# Designing a minibinder against RecX

The target is the regulatory protein RecX from the Microgenomates group.

Target sequence: MSKITSVMQRLYRLISIRQRSEKEIRDYFRIKNQRAKIKGKETYNDEVIEATIKKLKELRLINDLEFAKAWIQARSKKKGIRAIKPELFQKGISKEIIEEVTSNKKQDTNEEEIAARLLEKKINSWKNLEPLKFKKKAYEFLMRRGFEYDIVKDVIEKFVKRDYN

Starting binder: ELDDVDREFTGGKGGYVDEDDPDLTIEDVVDSAGYALPSLLTVIRRVGEDSPSTMTAEEFAEFVRKLIAQSRADFDRLAEILARLWEKKKQ

Structure prediction before any mutation:
Amino acid sequence: MSKITSVMQRLYRLISIRQRSEKEIRDYFRIKNQRAKIKGKETYNDEVIEATIKKLKELRLINDLEFAKAWIQARSKKKGIRAIKPELFQKGISKEIIEEVTSNKKQDTNEEEIAARLLEKKINSWKNLEPLKFKKKAYEFLMRRGFEYDIVKDVIEKFVKRDYN
Amino acid sequence: ELDDVDREFTGGKGGYVDEDDPDLTIEDVVDSAGYALPSLLTVIRRVGEDSPSTMTAEEFAEFVRKLIAQSRADFDRLAEILARLWEKKKQ
């Protein structure tokens, strides 16, 4: 069996768990080679690595743009853009792709709805708090999740108007 | 057969969820499992459609069976994560 066919079987499993960025696949090879060198075992040479990456792209099993779209869709259920952008950068997604997938005006409206929904789940736990204490807790809660400050401010003001005025 | 590197990429930050997220909920884990099925099906479909050589029906069935068997361990990891979150029960 070729080394490419053998490693492809391992990569099919990794990709079946979730989509992978090109960097994640290259990191897989880098770490495999580091461990192989320590154990005195054969490594994957650059030709095998590049042929494997090329084949994964031909099969449409990796694509950094599609990865970024899927990542945002999955992660935005409980996190804002400020938390998601560093995750995409860490995954090796280019600045151009990150900007493309995060700069949509429709995305800004969706983030406010998500932040409001998350805060709504907390409202009964915090219902008896003084307005300033509620604002502090709500601010810390939403900011920790990476929502933009202006969105956090708007969401909190709407809840204060509704429940305290 | 998994080695140490394969396990690093199938669990923890490489797996279905970020197990170290202090705000991880049971809902998060269930939602992530819902995305894993489409990923598995996509691998099966694209390998079947775009393979450089056509597999026999028997070879394709064996590929699918092997991939599903490997995924079973990954779903066992999800069950472990859920059990840990359930022990916190105060949430």
């Amino acid at each position: 069996m070729s080394k490419i066919t053998s490693v492809m079987q391992r990569l099919y499993r990794l990709i079946s768990i979730r989509q992978r960025s090109e960097k994640e696949i290259r990191d897989y090879f880098r770490i495999k080679n580091q461990r192989a060198k320590i154990k005195g075992k054969e490594t994957y040479n650059d030709e095998v690595i590049e042929a494997t990456i090329k084949k994964l792209k031909e099969l449409r099993l990796i694509n950094d743009l599609e990865f970024a779209k899927a990542w945002i869709q999955a992660r935005s259920k409980k996190k804002g853009i400020r938390a998601i952008k560093p995750e995409l950068f860490q995954k090796g997604i280019s600045k151009e792709i990150i900007e493309e997938v995060t700069s949509n005006k429709k995305q800004d409206t969706n983030e406010e709805e998500i932040a409001a929904r998350l805060l709504e789940k907390k409202i009964n736990s915090w219902k008896n708090l003084e307005p300033l204490k509620f604002k502090k807790k709500a601010y810390e809660f939403l900011m920790r999740r990476g929502f933009e400050y202006d969105i956090v401010k708007d969401v909190i003001e709407k809840f204060v108007k509704r429940d305290y005025n | 057969e998994l080695d140490d590197v394969d396990r690093e990429f199938t669990g923890g930050k490489g797996g279905y969820v970020d197990e170290d997220d202090p705000d991880l909920t049971i809902e998060d884990v269930v939602d992530s499992a819902g995305y894993a099925l489409p990923s598995l099906l996509t691998v099966i479909r694209r390998v079947g459609e775009d393979s450089p050589s056509t597999m026999t029906a028997e070879e394709f069935a064996e590929f699918v069976r092997k991939l599903i068997a490997q995924s079973r361990a990954d779903f066992d990891r999800l069950a472990e994560i859920l059990a840990r979150l359930w022990e916190k029960k105060k949430q």

Every structure and every effect on binding described here comes from computation, not experiment.

## 1. D21E+D28I+D50N+L67M

Problem: What does D21E+D28I+D50N+L67M do to the binder's predicted binding?

Solution: It impairs predicted binding. Binder Ile28 still touches target Lys78 but cannot keep aspartate's salt bridge, and Glu21 leaves that lysine for Lys122 and Arg145. Binder Met67 keeps target Tyr12 but loses Arg13, while Asn50 stays against Leu59. Losing both bridges to Lys78 may contribute. The starting binder remains the best design so far.

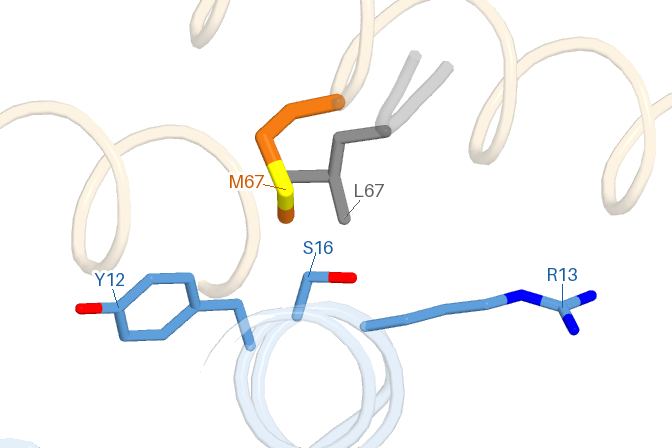
Binder L67M beside target Tyr12, Arg13 and Ser16, with the old side chain gray, the new one orange and target residues blue. In every panel, a dashed line is a polar contact in that particular model; the discussion ignores those that don't recur across predictions.

## 2. E8Y+L40F

Problem: How would you summarise the predicted consequence of E8Y+L40F?

Solution: Predicted binding is essentially unaltered, and the variant is set aside. Binder Tyr8 gives up glutamate's salt bridge to target Arg35, suggesting that this bridge is dispensable. Binder Phe40, like leucine, rests against target Ser16 and keeps their backbone hydrogen bond, which needs no particular side chain.

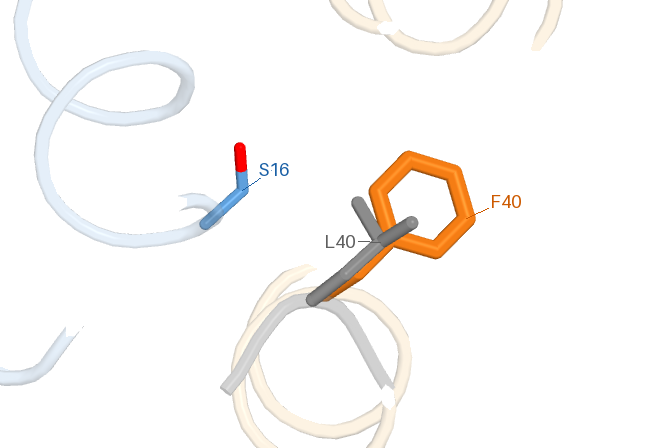
Binder L40F beside target Ser16.

## 3. F63Y+A73Q

Problem: Is F63Y+A73Q predicted to bind worse than the best design so far?

Solution: Yes, it is predicted to be worse, and is dropped. In the binder's third helix, Tyr63 meets target Tyr12 as phenylalanine did, and Gln73 only grazes target Arg13. These contacts do not explain the decline.

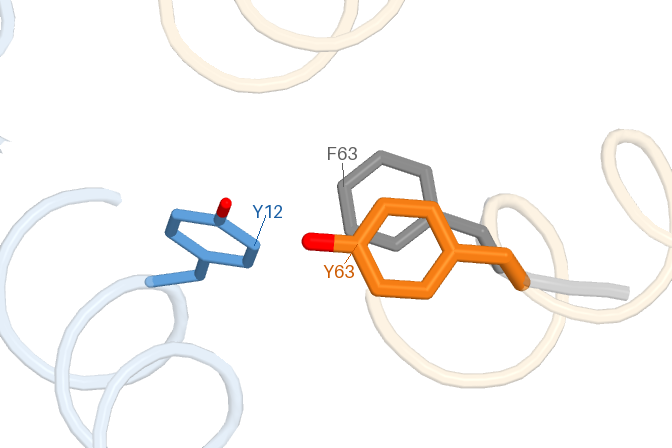
Binder F63Y beside target Tyr12.

## 4. V43F+A73E

Problem: Is this binder improved by V43F+A73E?

Solution: It appears not; predicted binding worsens sharply, and the complex cannot be modelled reliably. Binder Val43, in the second helix, nestles against target Tyr12, Ile15 and Ser16, whereas Ala73 has no lasting contact. A phenyl ring may be too large for valine's place, though Glu73 could also contribute.

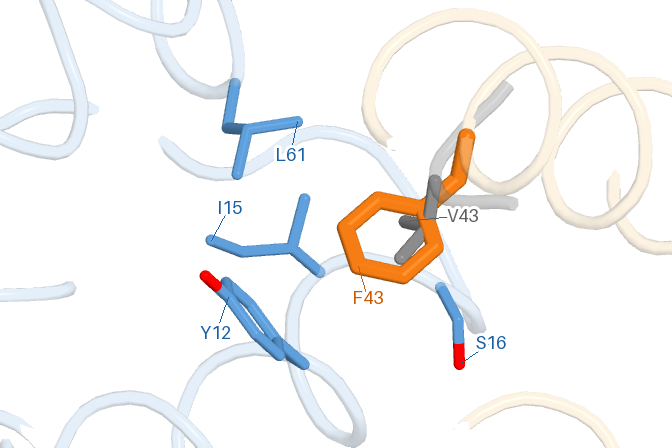
Binder V43F with target Tyr12, Ile15, Ser16 and Leu61.

## 5. D3N+Y16F

Problem: The D3N+Y16F variant and the best design so far are predicted to bind about equally. True or false?

Solution: True, so neither substitution is kept. Neutral binder Asn3 loses aspartate's salt bridges to target Arg10 and Lys32. Meanwhile, binder Phe16 reaches target Ile17 and Asp4 pairs with Arg35, possibly compensating.

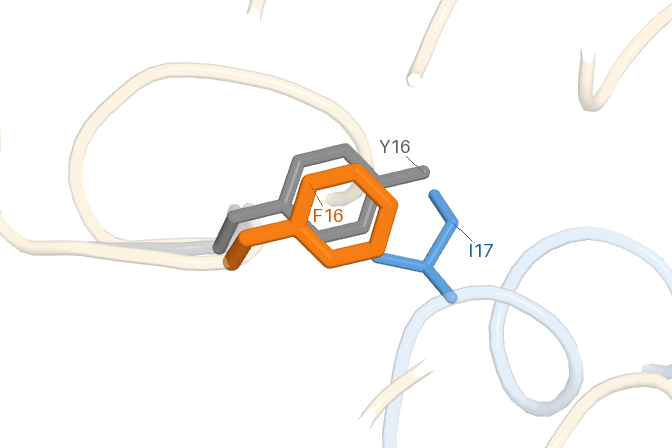
Binder Y16F beside target Ile17.

## 6. D4W+S39E+D50Y+L67E

Problem: What effect is D4W+S39E+D50Y+L67E expected to have?

Solution: It severely impairs predicted binding, leaving no trustworthy placement. Charges replace binder Ser39, which lies against target Ser16, and Leu67, which contacts Tyr12 and Arg13. Burying carboxylates there could be costly, but the bulky aromatics at binder positions 4 and 50 cannot be ruled out.

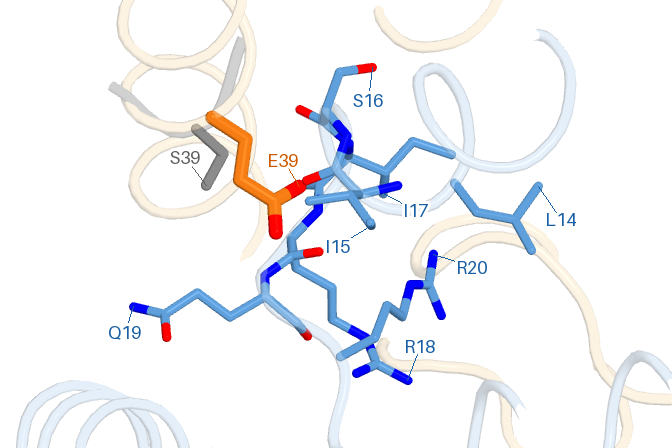
Binder S39E, laid onto the earlier design's pose, with target Leu14 through Arg20.

## 7. E8D+E27I

Problem: In brief, what does E8D+E27I mean for predicted binding?

Solution: Predicted binding stays about the same, and the starting binder stands. The shorter binder Asp8 only brushes target Arg35, again suggesting that this salt bridge matters little. Binder position 27 has no persistent contact with either side chain.

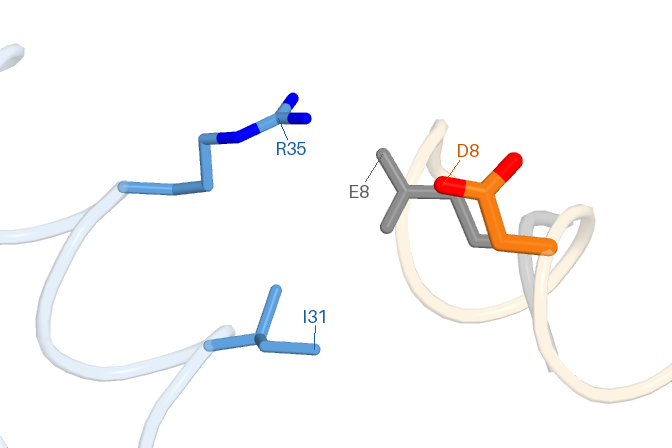
Binder E8D with target Ile31 and Arg35.

## 8. F9D+E27Y+R46L+L67I

Problem: Does F9D+E27Y+R46L+L67I bind worse in the model than the best design so far?

Solution: Yes, it is predicted to be far worse, with no dependable complex. Binder Phe9 normally lies against target Leu14, Asp27, Tyr28 and Ile31, a largely nonpolar patch likely to disfavor aspartate. Binder Leu46 also cannot make arginine's hydrogen bond to the target Arg60 backbone. No single substitution can be blamed.

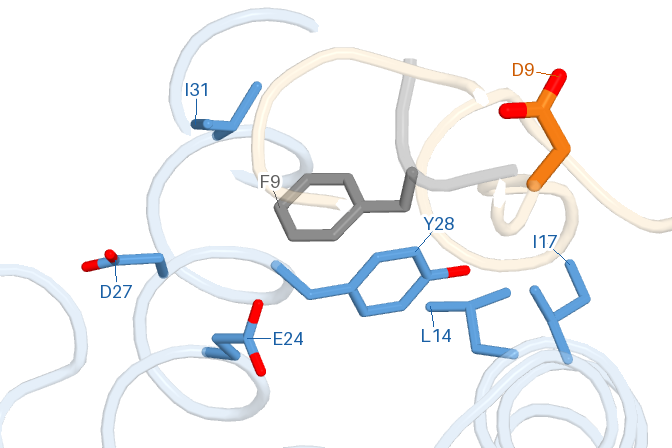
Binder F9D, laid onto the earlier design's pose, with target Leu14, Asp27, Tyr28 and Ile31.

## 9. D6E+Q70E

Problem: Does D6E+Q70E improve this binder?

Solution: It appears so; predicted binding improves, and both substitutions carry forward. In the first helix, binder Glu6 keeps aspartate's salt bridges to target Arg10 and Lys32 and its hydrogen bond to Tyr28, while its longer chain also leans on Arg10. Binder Glu70 adds another bridge to that arginine and retains target Arg13. Fuller engagement of Arg10 plausibly helps.

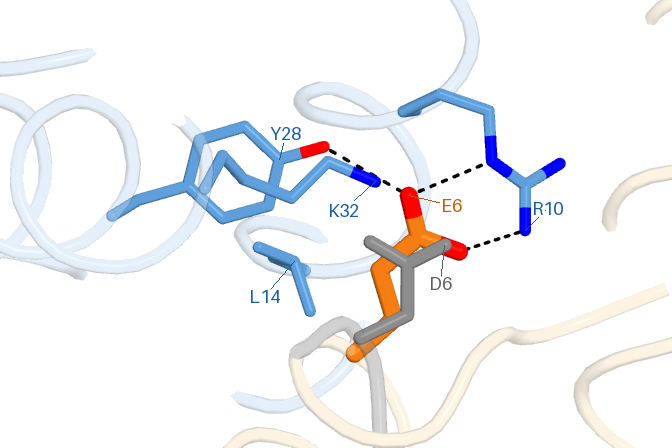
Binder D6E with target Arg10, Leu14, Tyr28 and Lys32.

## 10. A36W+R46Y

Problem: A36W+R46Y leaves predicted binding about equal to that of the best design so far. True or false?

Solution: False; the variant is predicted to bind worse and is discarded. Binder Trp36 gains contact with target Ile17. Binder Tyr46 still touches target Arg60 and Leu61 but loses the hydrogen bond to the Arg60 backbone, which may outweigh relief from two neighboring positive charges. Binder Glu70 also loses its bridge to target Arg10.

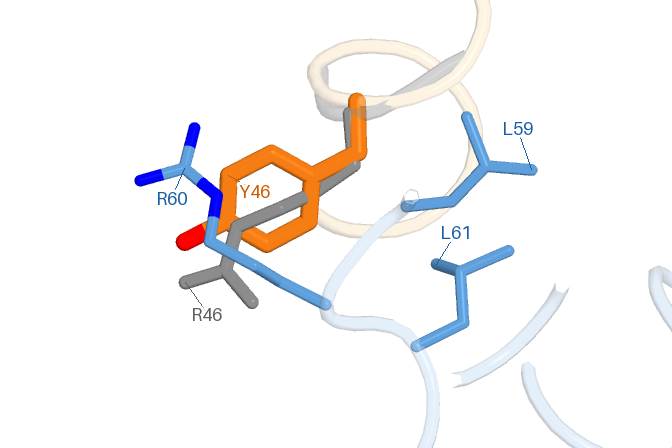
Binder R46Y with target Leu59, Arg60 and Leu61.

## 11. F9M+A36L+T54S+R72Q

Problem: How does F9M+A36L+T54S+R72Q affect predicted binding?

Solution: It enhances predicted binding, and all four substitutions are kept. Flexible binder Met9 retains target Leu14 and Tyr28, trading Ile31 for Glu24. Binder Leu36 settles against target Ile17, which alanine scarcely reached. Binder Ser54 and Gln72 make no steady contact, so better nonpolar packing is a plausible, unproven cause.

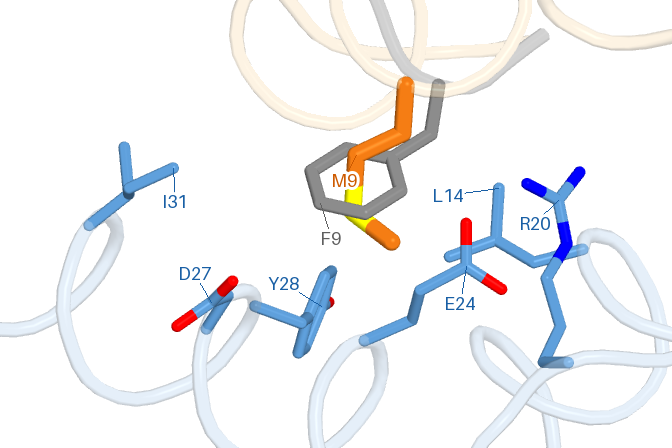
Binder F9M with target Leu14, Glu24, Tyr28 and Ile31.

## 12. D3E+V5M

Problem: What is the predicted consequence of D3E+V5M?

Solution: Predicted binding is roughly unaltered, and the variant is not adopted. Binder Glu3 loses aspartate's bridge to target Lys32. Binder Met5 covers the same target residues as valine (Tyr28, Ile31, Lys32 and Arg35), so this site seems to accept a longer nonpolar chain.

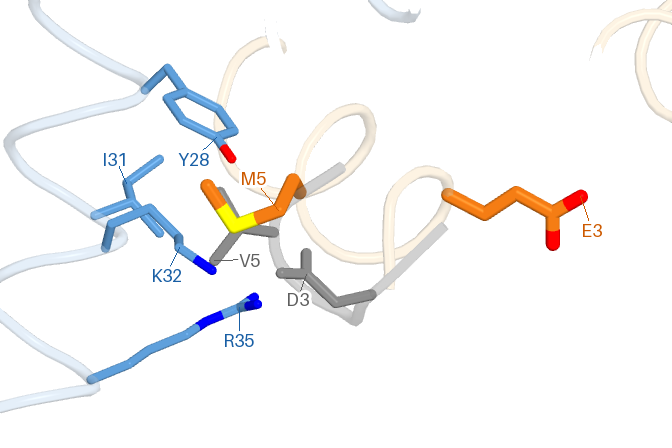
Binder V5M and D3E with target Tyr28, Ile31, Lys32 and Arg35.

## 13. T10V+S32E

Problem: Is T10V+S32E expected to bind worse than the best design so far?

Solution: No, it is predicted to bind better, and both substitutions stay. Binder Val10 touches target Ile17 as threonine did, but a methyl replaces the hydroxyl, which may suit that hydrophobic neighbor. Binder Glu32 has no stable contact, though it could complement the target's positive charge from a distance.

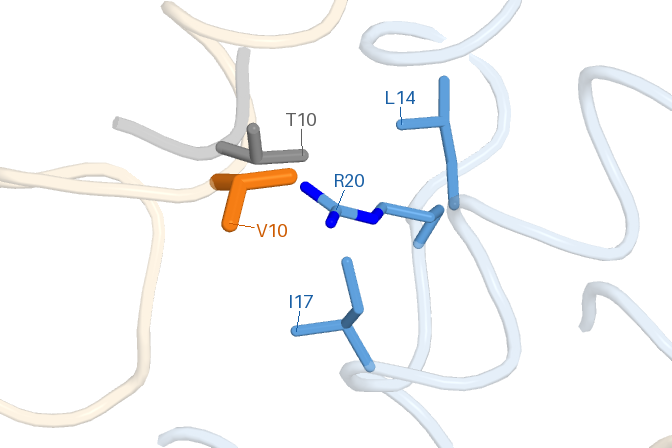
Binder T10V with target Leu14, Ile17 and Arg20.

## 14. D4N+Y16F+L24K+Y35E

Problem: Is this binder improved by D4N+Y16F+L24K+Y35E?

Solution: It appears not; predicted binding worsens, so the variant is dropped. Binder Tyr16 by now contacts target Arg18, Ala70, Trp71, Ala74 and Arg75, whereas Phe16 meets only Ile17. Binder Glu35 loses tyrosine's contact with target Ala74, Lys24 brings positive charge near Arg75, and Asn4 changes little. Y16F appeared in a neutral variant before Tyr16 was engaged, so its cost may depend on context.

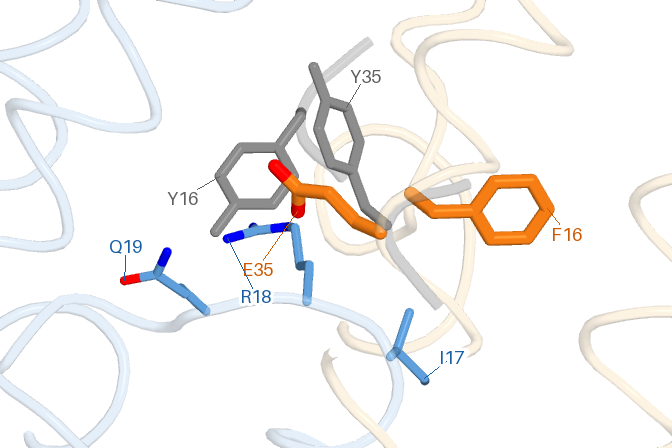
Binder Y16F and Y35E, with the old binder laid onto the new pose, beside target Ile17, Arg18 and Gln19.

## 15. P38D+E70Q

Problem: The P38D+E70Q variant is predicted to bind about as well as the best design so far. True or false?

Solution: False; it is predicted to bind better and is carried forward. Binder Glu70 had already lost its bridge to target Arg10, and the restored glutamine keeps the same Arg13 contacts. Binder Asp38 makes no direct contact, but replacing proline may steady the second helix. Elsewhere, binder Asp18 and Asp21 gain bridges to target Arg75 and Arg145, so the benefit may be indirect.

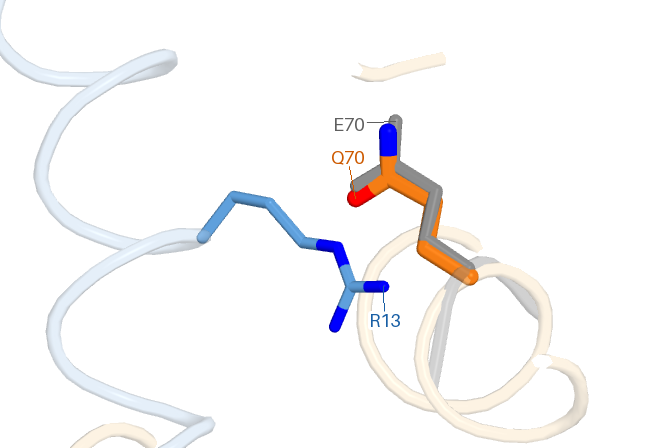
Binder E70Q beside target Arg13.

## 16. Y35T+V43Q

Problem: What does Y35T+V43Q do to predicted binding?

Solution: It greatly impairs predicted binding, and no credible complex emerges. Binder Thr35 is probably too short to replace tyrosine's contact with target Ala74 and hydrogen bond to Lys77. Binder Gln43 puts a longer, polar chain where valine fits against target Tyr12 and Ile15. Either could be responsible.

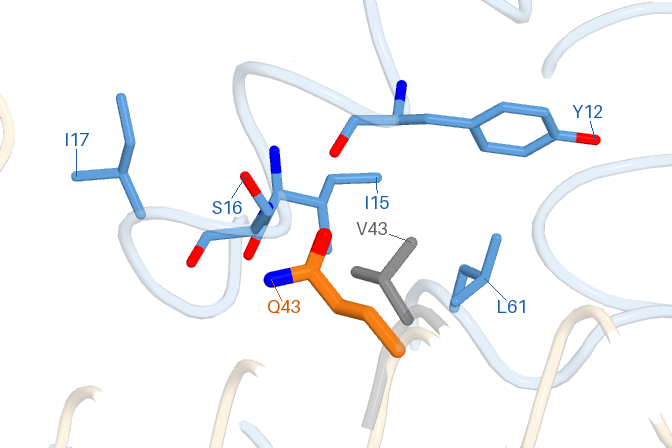
Binder V43Q, laid onto the earlier design's pose, with target Tyr12, Ile15 and Ser16.

## 17. D23E+R46Y

Problem: How would you sum up the predicted effect of D23E+R46Y?

Solution: Predicted binding is greatly reduced. Binder Glu23 preserves aspartate's links to target Lys78, Lys122 and Arg145, while Tyr46 again lacks the hydrogen bond to the Arg60 backbone. Binder Asp18, Asp21 and Tyr35 also lose polar contacts. Every variant replacing Arg46 fares worse, suggesting that it matters, though none changes it alone.

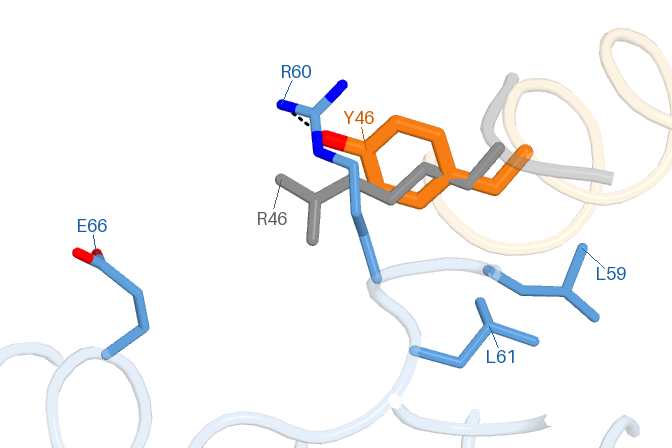
Binder R46Y with target Leu59, Arg60, Leu61 and Glu66.

## What the predictions favor

The best design overall comes from variant 15 and is predicted to bind far better than the start, with a confidently modelled interface. It carries D6E+F9M+T10V+S32E+A36L+P38D+T54S+R72Q.

Final binder: ELDDVEREMVGGKGGYVDEDDPDLTIEDVVDEAGYLLDSLLTVIRRVGEDSPSSMTAEEFAEFVRKLIAQSQADFDRLAEILARLWEKKKQ

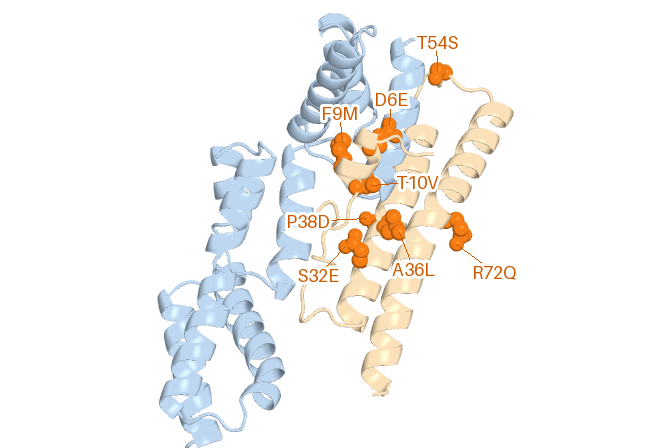
The final complex, with the target pale blue, the binder pale orange and side chains that differ from the start as orange spheres.

The predictions favor a nonpolar center: binder Met9 against target Leu14 and Tyr28, Val10 and Leu36 against Ile17, and compact Val43 with Phe63 against Tyr12. Binder Tyr16 and Tyr35 cover the surface around target Ala74, and Arg46 supplies a hydrogen bond to the Arg60 backbone.

Around these, acidic side chains suit the basic target: binder Glu6 meets target Arg10, while Asp18, Asp21, Asp23 and Asp28 engage Arg75, Lys78, Lys122 and Arg145. Binder positions 3, 5, 8 and 40 appear more tolerant.

The predictions argue against bulky or polar residues at binder position 43, charges at 9, 39 or 67, and replacing Tyr35 or Arg46. Because substitutions always come in groups, each of these preferences is an inference.